Target, a nucleotidyltransferase domain-containing protein from Vibrio: MLNQTRGLDKDGFIENLYSHKNIAPEFQEVVSAVIDSLLSGLPNQIDGIYLYGSVPRGTAVVGRSDLDVSIVLNTPIGQKEKRLFQHLYDTIPKAYPQVSKLDIDPGFLSEVLQPQEKFHWQFWLKHCCCCIWGNDLSIDFPRYKPSSEIAQALNGDLSTFLDQMSLICSSQTGHLAKRHFAFQ

Starting binder, a nanobody (VHH): QVQLVESGGGLVQAGGSLRLSCAASGRTYGISAMGWFRQAPGKEREFVAVVRGSDGDTDYAHSVKGRFTISRDNAKNTVYLQMNSLKPEDTAVYYCAVNYSPLWYTPPTYWGQGTQVTVSS

Modelled complex:
Amino acid sequence: MLNQTRGLDKDGFIENLYSHKNIAPEFQEVVSAVIDSLLSGLPNQIDGIYLYGSVPRGTAVVGRSDLDVSIVLNTPIGQKEKRLFQHLYDTIPKAYPQVSKLDIDPGFLSEVLQPQEKFHWQFWLKHCCCCIWGNDLSIDFPRYKPSSEIAQALNGDLSTFLDQMSLICSSQTGHLAKRHFAFQ
Amino acid sequence: QVQLVESGGGLVQAGGSLRLSCAASGRTYGISAMGWFRQAPGKEREFVAVVRGSDGDTDYAHSVKGRFTISRDNAKNTVYLQMNSLKPEDTAVYYCAVNYSPLWYTPPTYWGQGTQVTVSS
């Protein structure tokens, strides 16, 4: 059992290893295209756009990694929004073969900010994402230390959670974390 | 909504200096980067300089490195462009721009109306 580098900083807070600075040049065009497509298709509806997974961690592999997006809308998510996302799932990987697929996890701002989302959406945005457009909600969220509430939100125990923090940046691990955090 | 108010443009002789200012107002908490672009007659709009608010990181077009300096006053949500050693080739409309994205390769979110800079030989 280890030291402060097990996904924790020197003061015991969970590290966020995701940054826009880690996006490799090969992925910059598809990231820009996705931002542009979302803004064009959802005018005035977007509060913020975030990346998670291997691309913002800097471990993405050209042609094999997913592009993983969390998006917060200031309107409820309905059929219009879902049709846009399906269109992008179909078109983005064909136009930008450096990514194998596009994943978008949408949230509604007023629900994201509810207290019951403290260990779900809010933890997710604070520690597993980086904001790439708009209002970075995570600035106002507190930093988290490992806790049973976080482990329960991840559907696992605390020891398993700490081991998985170092793996969350993987596209494969990111899929599992996404299912536990995204929404019901 | 962000509103951008530019100032400081004008006519200057080659070798001279100008300082551009751009103040942002409105929904400024979403601004990740502030910068300048320029467009000469008959040419495409081109990047000049950017400063990012989170870490103060700056970047410049090759053609202006060493002559232009970008800076930001976060308390005033204002970006400045100090332009020294001006050349006739610097003649353009200069546009303030802000981006809600920290990614410099993405299009800016809001644009100013522009201020003319004319450098006479």

The site centers on a target strand carrying Ile132 and Trp133, the loop that follows it through Gly134 and Asn135, and the helical residues His20, Gln28 and Ser32. The nanobody meets it mainly through CDR3, from Tyr100 to Thr106, with further contacts from Tyr29 in CDR1 and Asp55 in CDR2. Residues are numbered sequentially along each chain, without an antibody numbering scheme.

All structures here are models, and every effect on binding is predicted from them, not measured. Each mutant is built on the working design, the best one so far, and compared with it.

## Mutant 1: Y105M

In the Y105M mutant, the interaction with the target is predicted to weaken. The binder's Tyr105, in CDR3, rests against Gln28 on a target helix. With methionine there, the complex cannot be modelled reliably, so no new contacts can be described. A flexible chain may be a poor substitute for a broad, flat ring against the glutamine. Tyr105 stays.

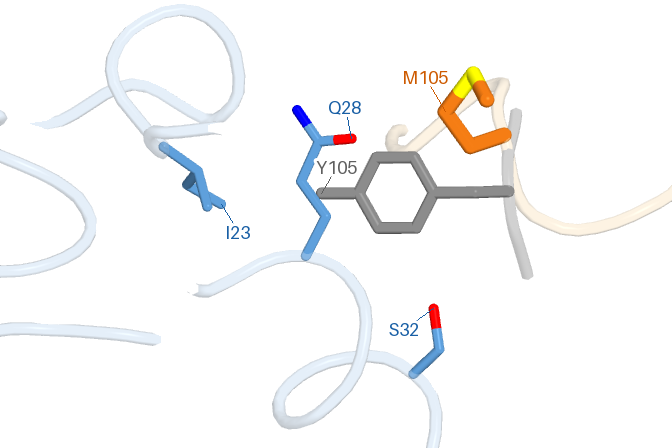
Y105M near the target's Ile23, Gln28 and Ser32, with the old side chain in gray, the new one in orange and target residues in blue. In every panel, a dashed line is a polar contact in that particular model; a bond that most other predictions lack is treated as absent in the text.

## Mutant 2: Y100D

For binding to the target, Y100D is predicted to be detrimental. Tyr100 in CDR3 lies against the target's Trp133 and Gly134, and its backbone hydrogen-bonds to that of Gly134. The aspartate mutant has no dependable placement. A short, charged side chain probably covers the tryptophan poorly and is costly to remove from water. The mutation is dropped.

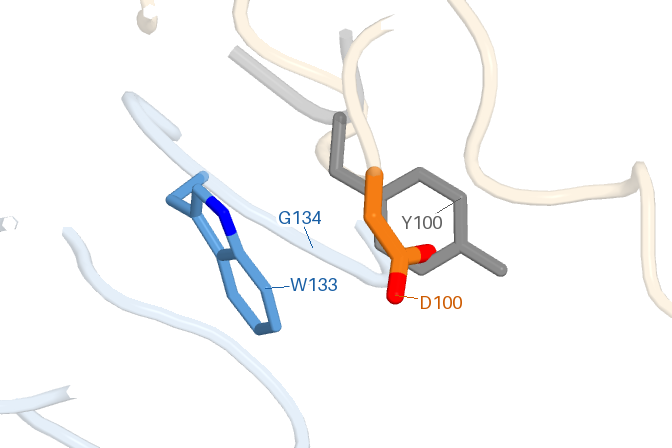
Y100D beside the target's Trp133 and Gly134, with the mutant laid onto the earlier design's pose.

## Mutant 3: D55W

With D55W, the binder's predicted hold on the target is weaker. Asp55 in CDR2 forms a salt bridge with the target's Lys21. Tryptophan removes the charge and adds considerable bulk, and the model no longer settles on a clear binding mode. Either change could be responsible. The working design keeps Asp55.

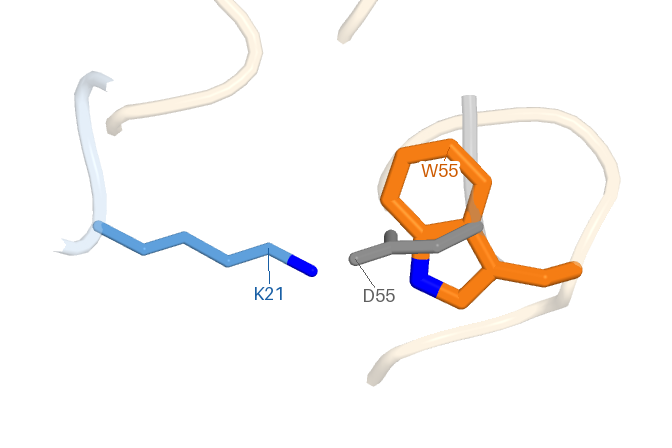
D55W beside the target's Lys21, with the mutant laid onto the earlier design's pose.

## Mutant 4: Y100M

Compared with the working design, Y100M ranks higher for predicted binding. Methionine preserves what tyrosine does here, touching the target's Trp133 and Gly134 and keeping the backbone hydrogen bond to Gly134. Elsewhere, the binder's framework residue Gln1 comes into contact with the target's Asn44.

The unchanged local contacts do not explain the gain. Methionine may fit the tryptophan more easily while still supplying the nonpolar surface that aspartate lacks. Y100M enters the working design.

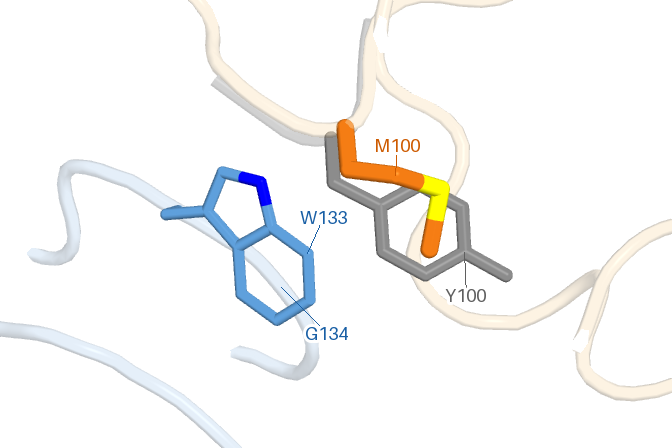
Y100M beside the target's Trp133 and Gly134.

## Mutant 5: Y105I

In the Y105I mutant, the computed interaction is greatly weakened. Isoleucine replaces the ring that meets the target's Gln28 with a shorter, branched group, and the binder's position becomes uncertain. Together with the methionine result, this suggests that hydrophobicity alone is not enough at position 105. Tyrosine is retained.

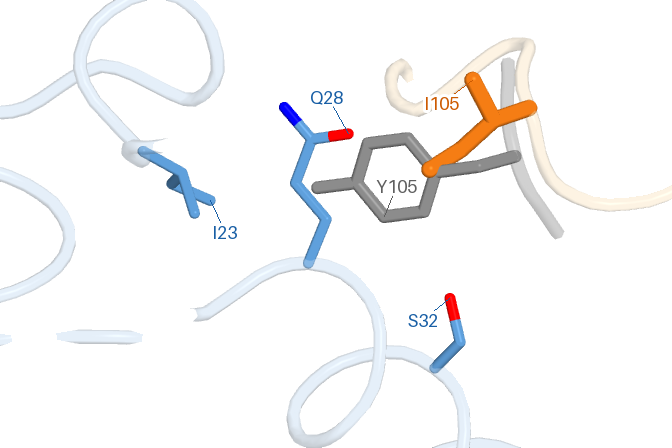
Y105I near the target's Ile23, Gln28 and Ser32.

## Mutant 6: S101T

S101T is predicted to be highly detrimental to binding. Ser101 in CDR3 hydrogen-bonds to the backbone of the target's Ile132 and sits against Trp133. Threonine keeps the hydroxyl, yet yields no trustworthy complex. Its extra methyl may crowd the strand or turn the hydroxyl away from its partner. Ser101 remains.

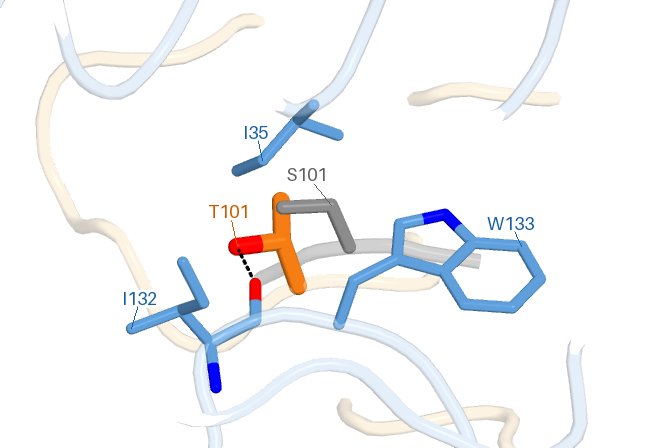
S101T among the target's Ile35, Ile132 and Trp133.

## Mutant 7: Y105D

With Y105D, the modelled hold on the target is much weaker. Aspartate could in principle accept a hydrogen bond from the target's Gln28, but no reliable pose emerges. Flexible, branched and acidic replacements have now all lost to Tyr105, which points to the size or flat face of its ring as the useful feature. The working design is unchanged.

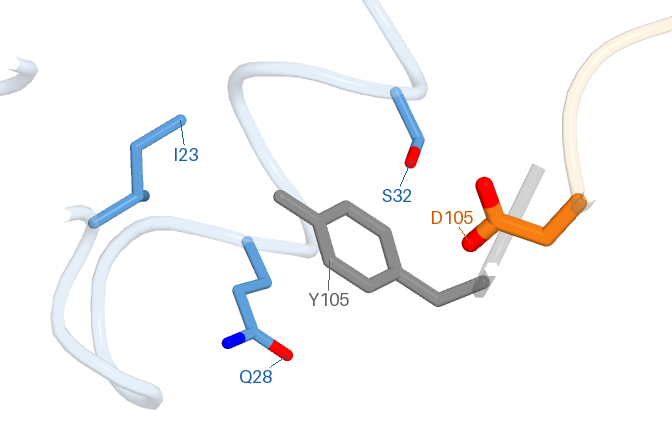
Y105D near the target's Ile23, Gln28 and Ser32.

## Mutant 8: Y29R

Against the working design, Y29R ranks higher for predicted binding. Tyr29 in CDR1 simply leans on the target's Asn135. Arginine keeps that contact, adds a hydrogen bond to Asn135 and forms a salt bridge with the target's Asp140.

A long side chain with a positive, hydrogen-donating tip suits this polar, acidic part of the site. The binder's pose also shifts, so the gain may not all be local. Y29R is carried forward alongside Y100M.

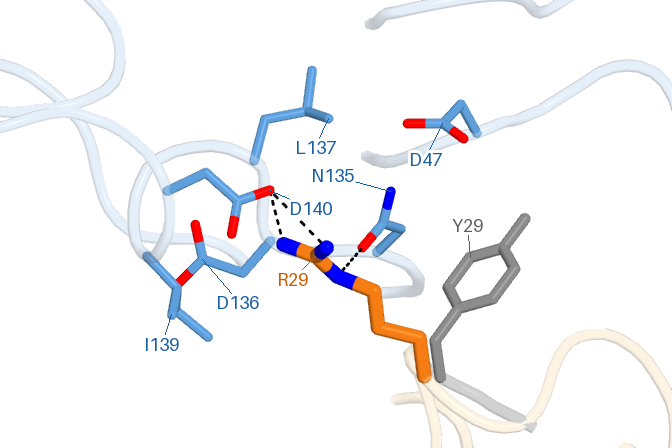
Y29R with the target's Asn135 and Asp140 and their neighbors, including Asp47 and Asp136.

## Mutant 9: S101T

When S101T is made in the design that now carries Arg29, the predicted interaction is sharply weakened. The serine still bonds to the target's Ile132 backbone and touches Trp133, while threonine again leaves the binding mode unresolved. The same result in both backgrounds suggests a tight steric limit here. Serine is kept.

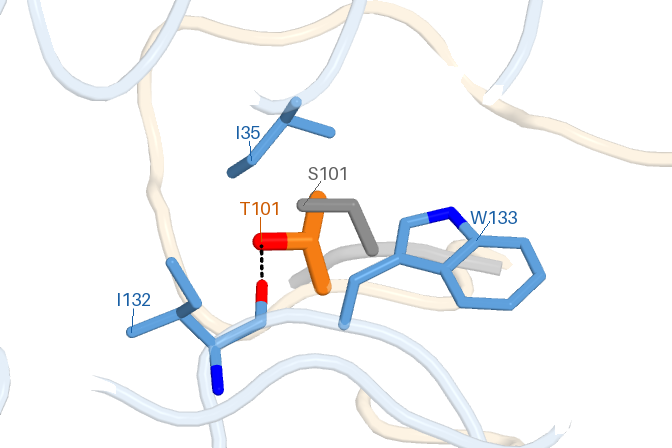
S101T beside the target's Ile132 and Trp133, with Ile35 also drawn.

## Mutant 10: T106H

For predicted binding, T106H is roughly neutral. Thr106 in CDR3 touches Ser32 on a target helix. Histidine keeps that contact, extends to Ile35 and hydrogen-bonds to Asp36, but the binder's Met100 loses its packing against the target's Gly134. The larger ring may gain ground on the helix at the cost of the loop's fit elsewhere. The mutation is not adopted.

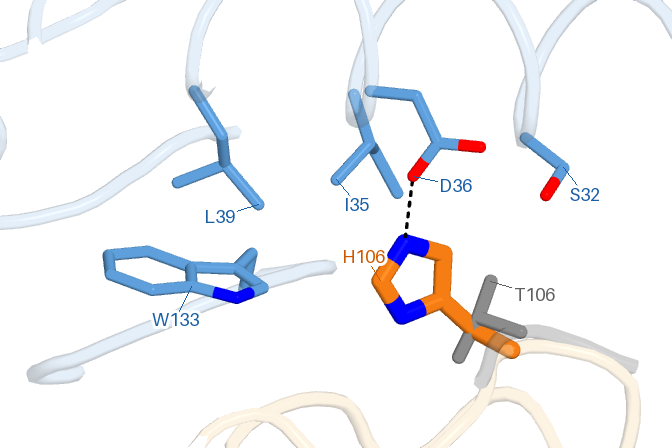
T106H with the target's Ser32, Ile35, Asp36, Leu39 and Trp133.

## Mutant 11: M100D

With M100D, the binder's computed grip is far weaker. Met100 covers the target's Trp133 and Gly134 and pairs with the Gly134 backbone, whereas the aspartate mutant cannot be placed with any certainty. Aspartate has now lost to both tyrosine and methionine, consistent with a need for a sizeable, uncharged side chain. Met100 stays.

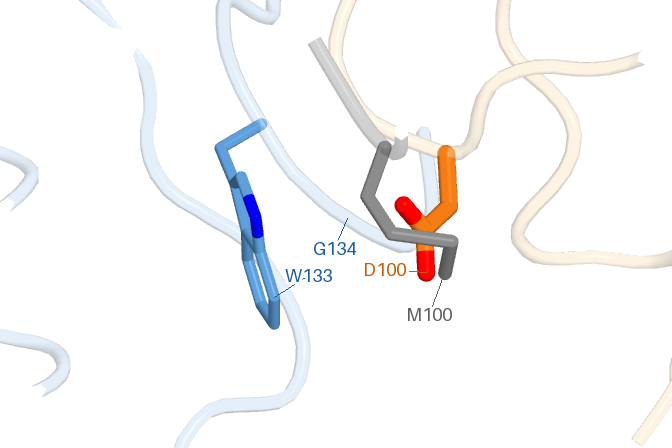
M100D beside the target's Trp133 and Gly134.

## Mutant 12: T106V

Set beside the working design, T106V ranks higher for predicted binding. Valine has nearly the shape of threonine, with a methyl in place of the hydroxyl. It keeps the contact with the target's Ser32 and adds one with Ile35.

Histidine also reaches Ile35 without an overall gain, so reaching it is not sufficient. Valine probably helps by offering a nonpolar surface that is compact enough to leave the loop undisturbed. T106V joins the working design.

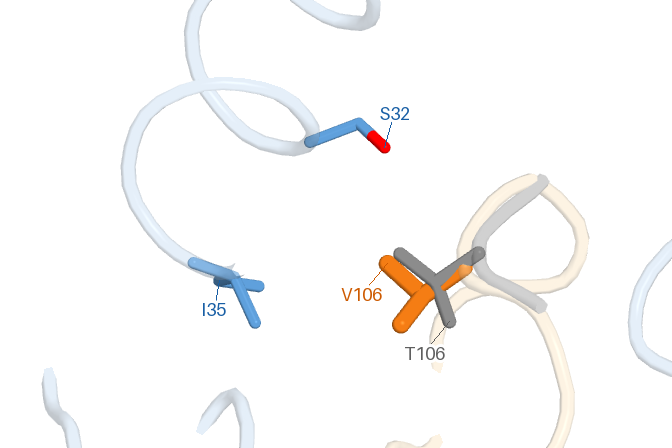
T106V beside the target's Ser32 and Ile35.

## Mutant 13: P107L

In the P107L mutant, the modelled interaction is weakened. Neither proline nor leucine at this CDR3 position makes a lasting contact with the target, so contacts do not account for the loss. Proline restricts the backbone and may help hold the neighboring Tyr105 and Val106 in place. Pro107 is retained.

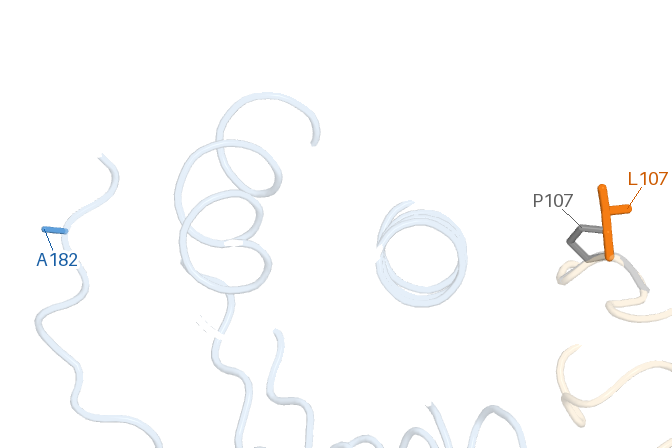
P107L shown with the target's Ala182.

## Mutant 14: T109N

T109N is expected to be detrimental to binding. In the working design, Thr109 of CDR3 both touches and hydrogen-bonds to the target's Trp133. Asparagine does the same, leaving the difference unexplained by contacts. Threonine's branched, partly nonpolar side chain may fit the indole better or steady the local backbone. Thr109 remains.

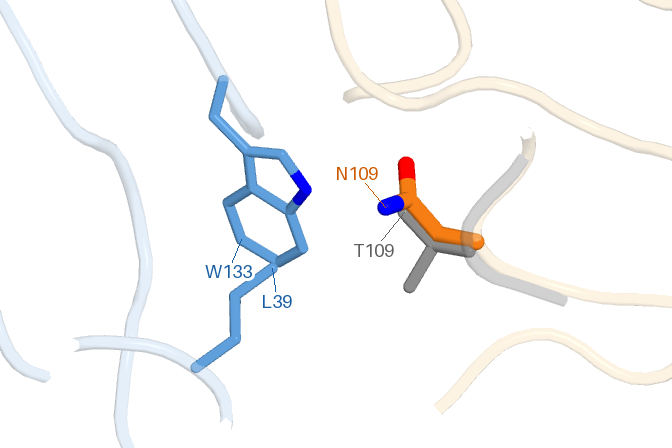
T109N near the target's Leu39 and Trp133.

## Mutant 15: G35N

With G35N, the predicted hold on the target is stronger. Position 35 lies at the end of the binder's CDR1, and neither glycine nor asparagine there touches the target consistently. The contacts give no reason for the gain, though a side chain at this position might support the binding loops from within the nanobody. G35N is carried forward.

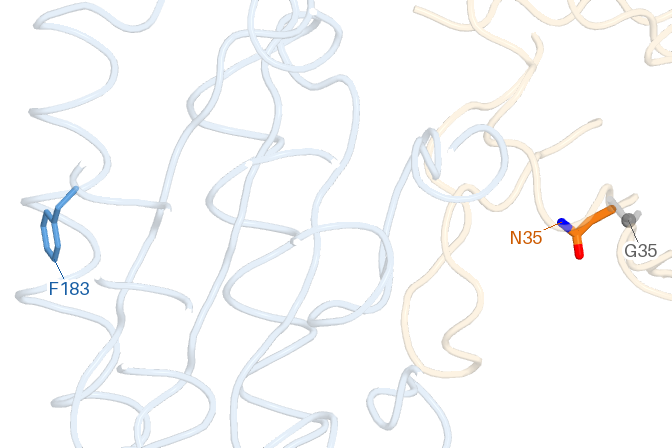
G35N shown with the target's Phe183.

## Mutant 16: P102G

Relative to the working design, P102G ranks far lower for predicted binding. Pro102 in CDR3 nestles against the target's His20 and Ile132, and the glycine mutant produces no convincing pose. Glycine removes the ring that makes those contacts and frees the backbone next to Ser101, and both effects could matter. Pro102 is kept.

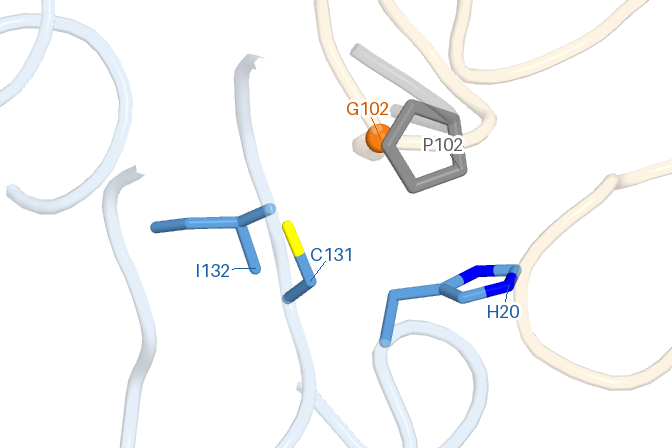
P102G near the target's His20, Cys131 and Ile132.

## The resulting design

The best design overall is Y29R/G35N/Y100M/T106V. Its predicted binding ranks far above that of the starting nanobody, and its interface is modelled with confidence.

Final sequence: QVQLVESGGGLVQAGGSLRLSCAASGRTRGISAMNWFRQAPGKEREFVAVVRGSDGDTDYAHSVKGRFTISRDNAKNTVYLQMNSLKPEDTAVYYCAVNMSPLWYVPPTYWGQGTQVTVSS

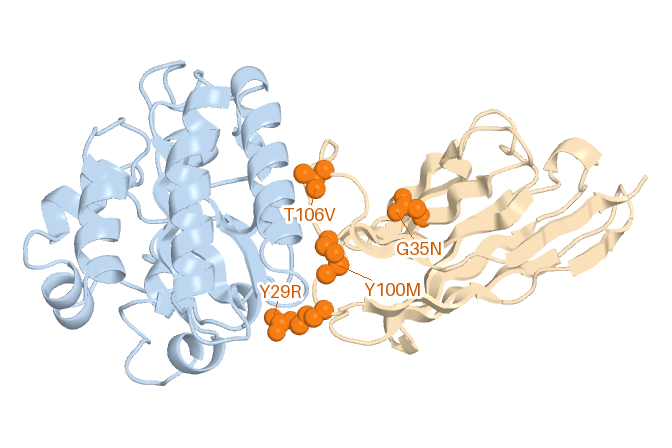
The whole final complex, with the target in pale blue, the binder in pale orange and the side chains that differ from the start as orange spheres.

## What the target wants

The predictions favor a CDR3 fitted closely to the target's Ile132, Trp133 and Gly134. Binder position 100 suits a sizeable, uncharged residue, with methionine ahead of tyrosine. Position 101 calls for serine's small hydroxyl side chain, bonded to the target backbone. Pro102 and the untested Leu103 supply nonpolar contact with the target's His20 and Ile132, and Thr109 meets Trp133. Along the target helix, the models prefer tyrosine at binder position 105 against Gln28, and a compact hydrophobe, valine, at 106 against Ser32 and Ile35.

At the acidic edge of the site, the predictions favor positive charge. The binder's Arg29 engages the target's Asn135 and Asp140, and in the final model Arg27 pairs with the target's Asp47, while Gln1 hydrogen-bonds to Asn44. Neither Arg27 nor Gln1 has been varied. Asn35 and Pro107 in the binder are also preferred, apparently for indirect reasons.

The models argue against aspartate at binder position 100, even one added methyl at 101, glycine at 102, methionine, isoleucine or aspartate at 105, leucine at 107 and asparagine at 109. Tryptophan at 55 is disfavored in the starting design, although the Asp55 salt bridge to the target's Lys21 is not among the final contacts.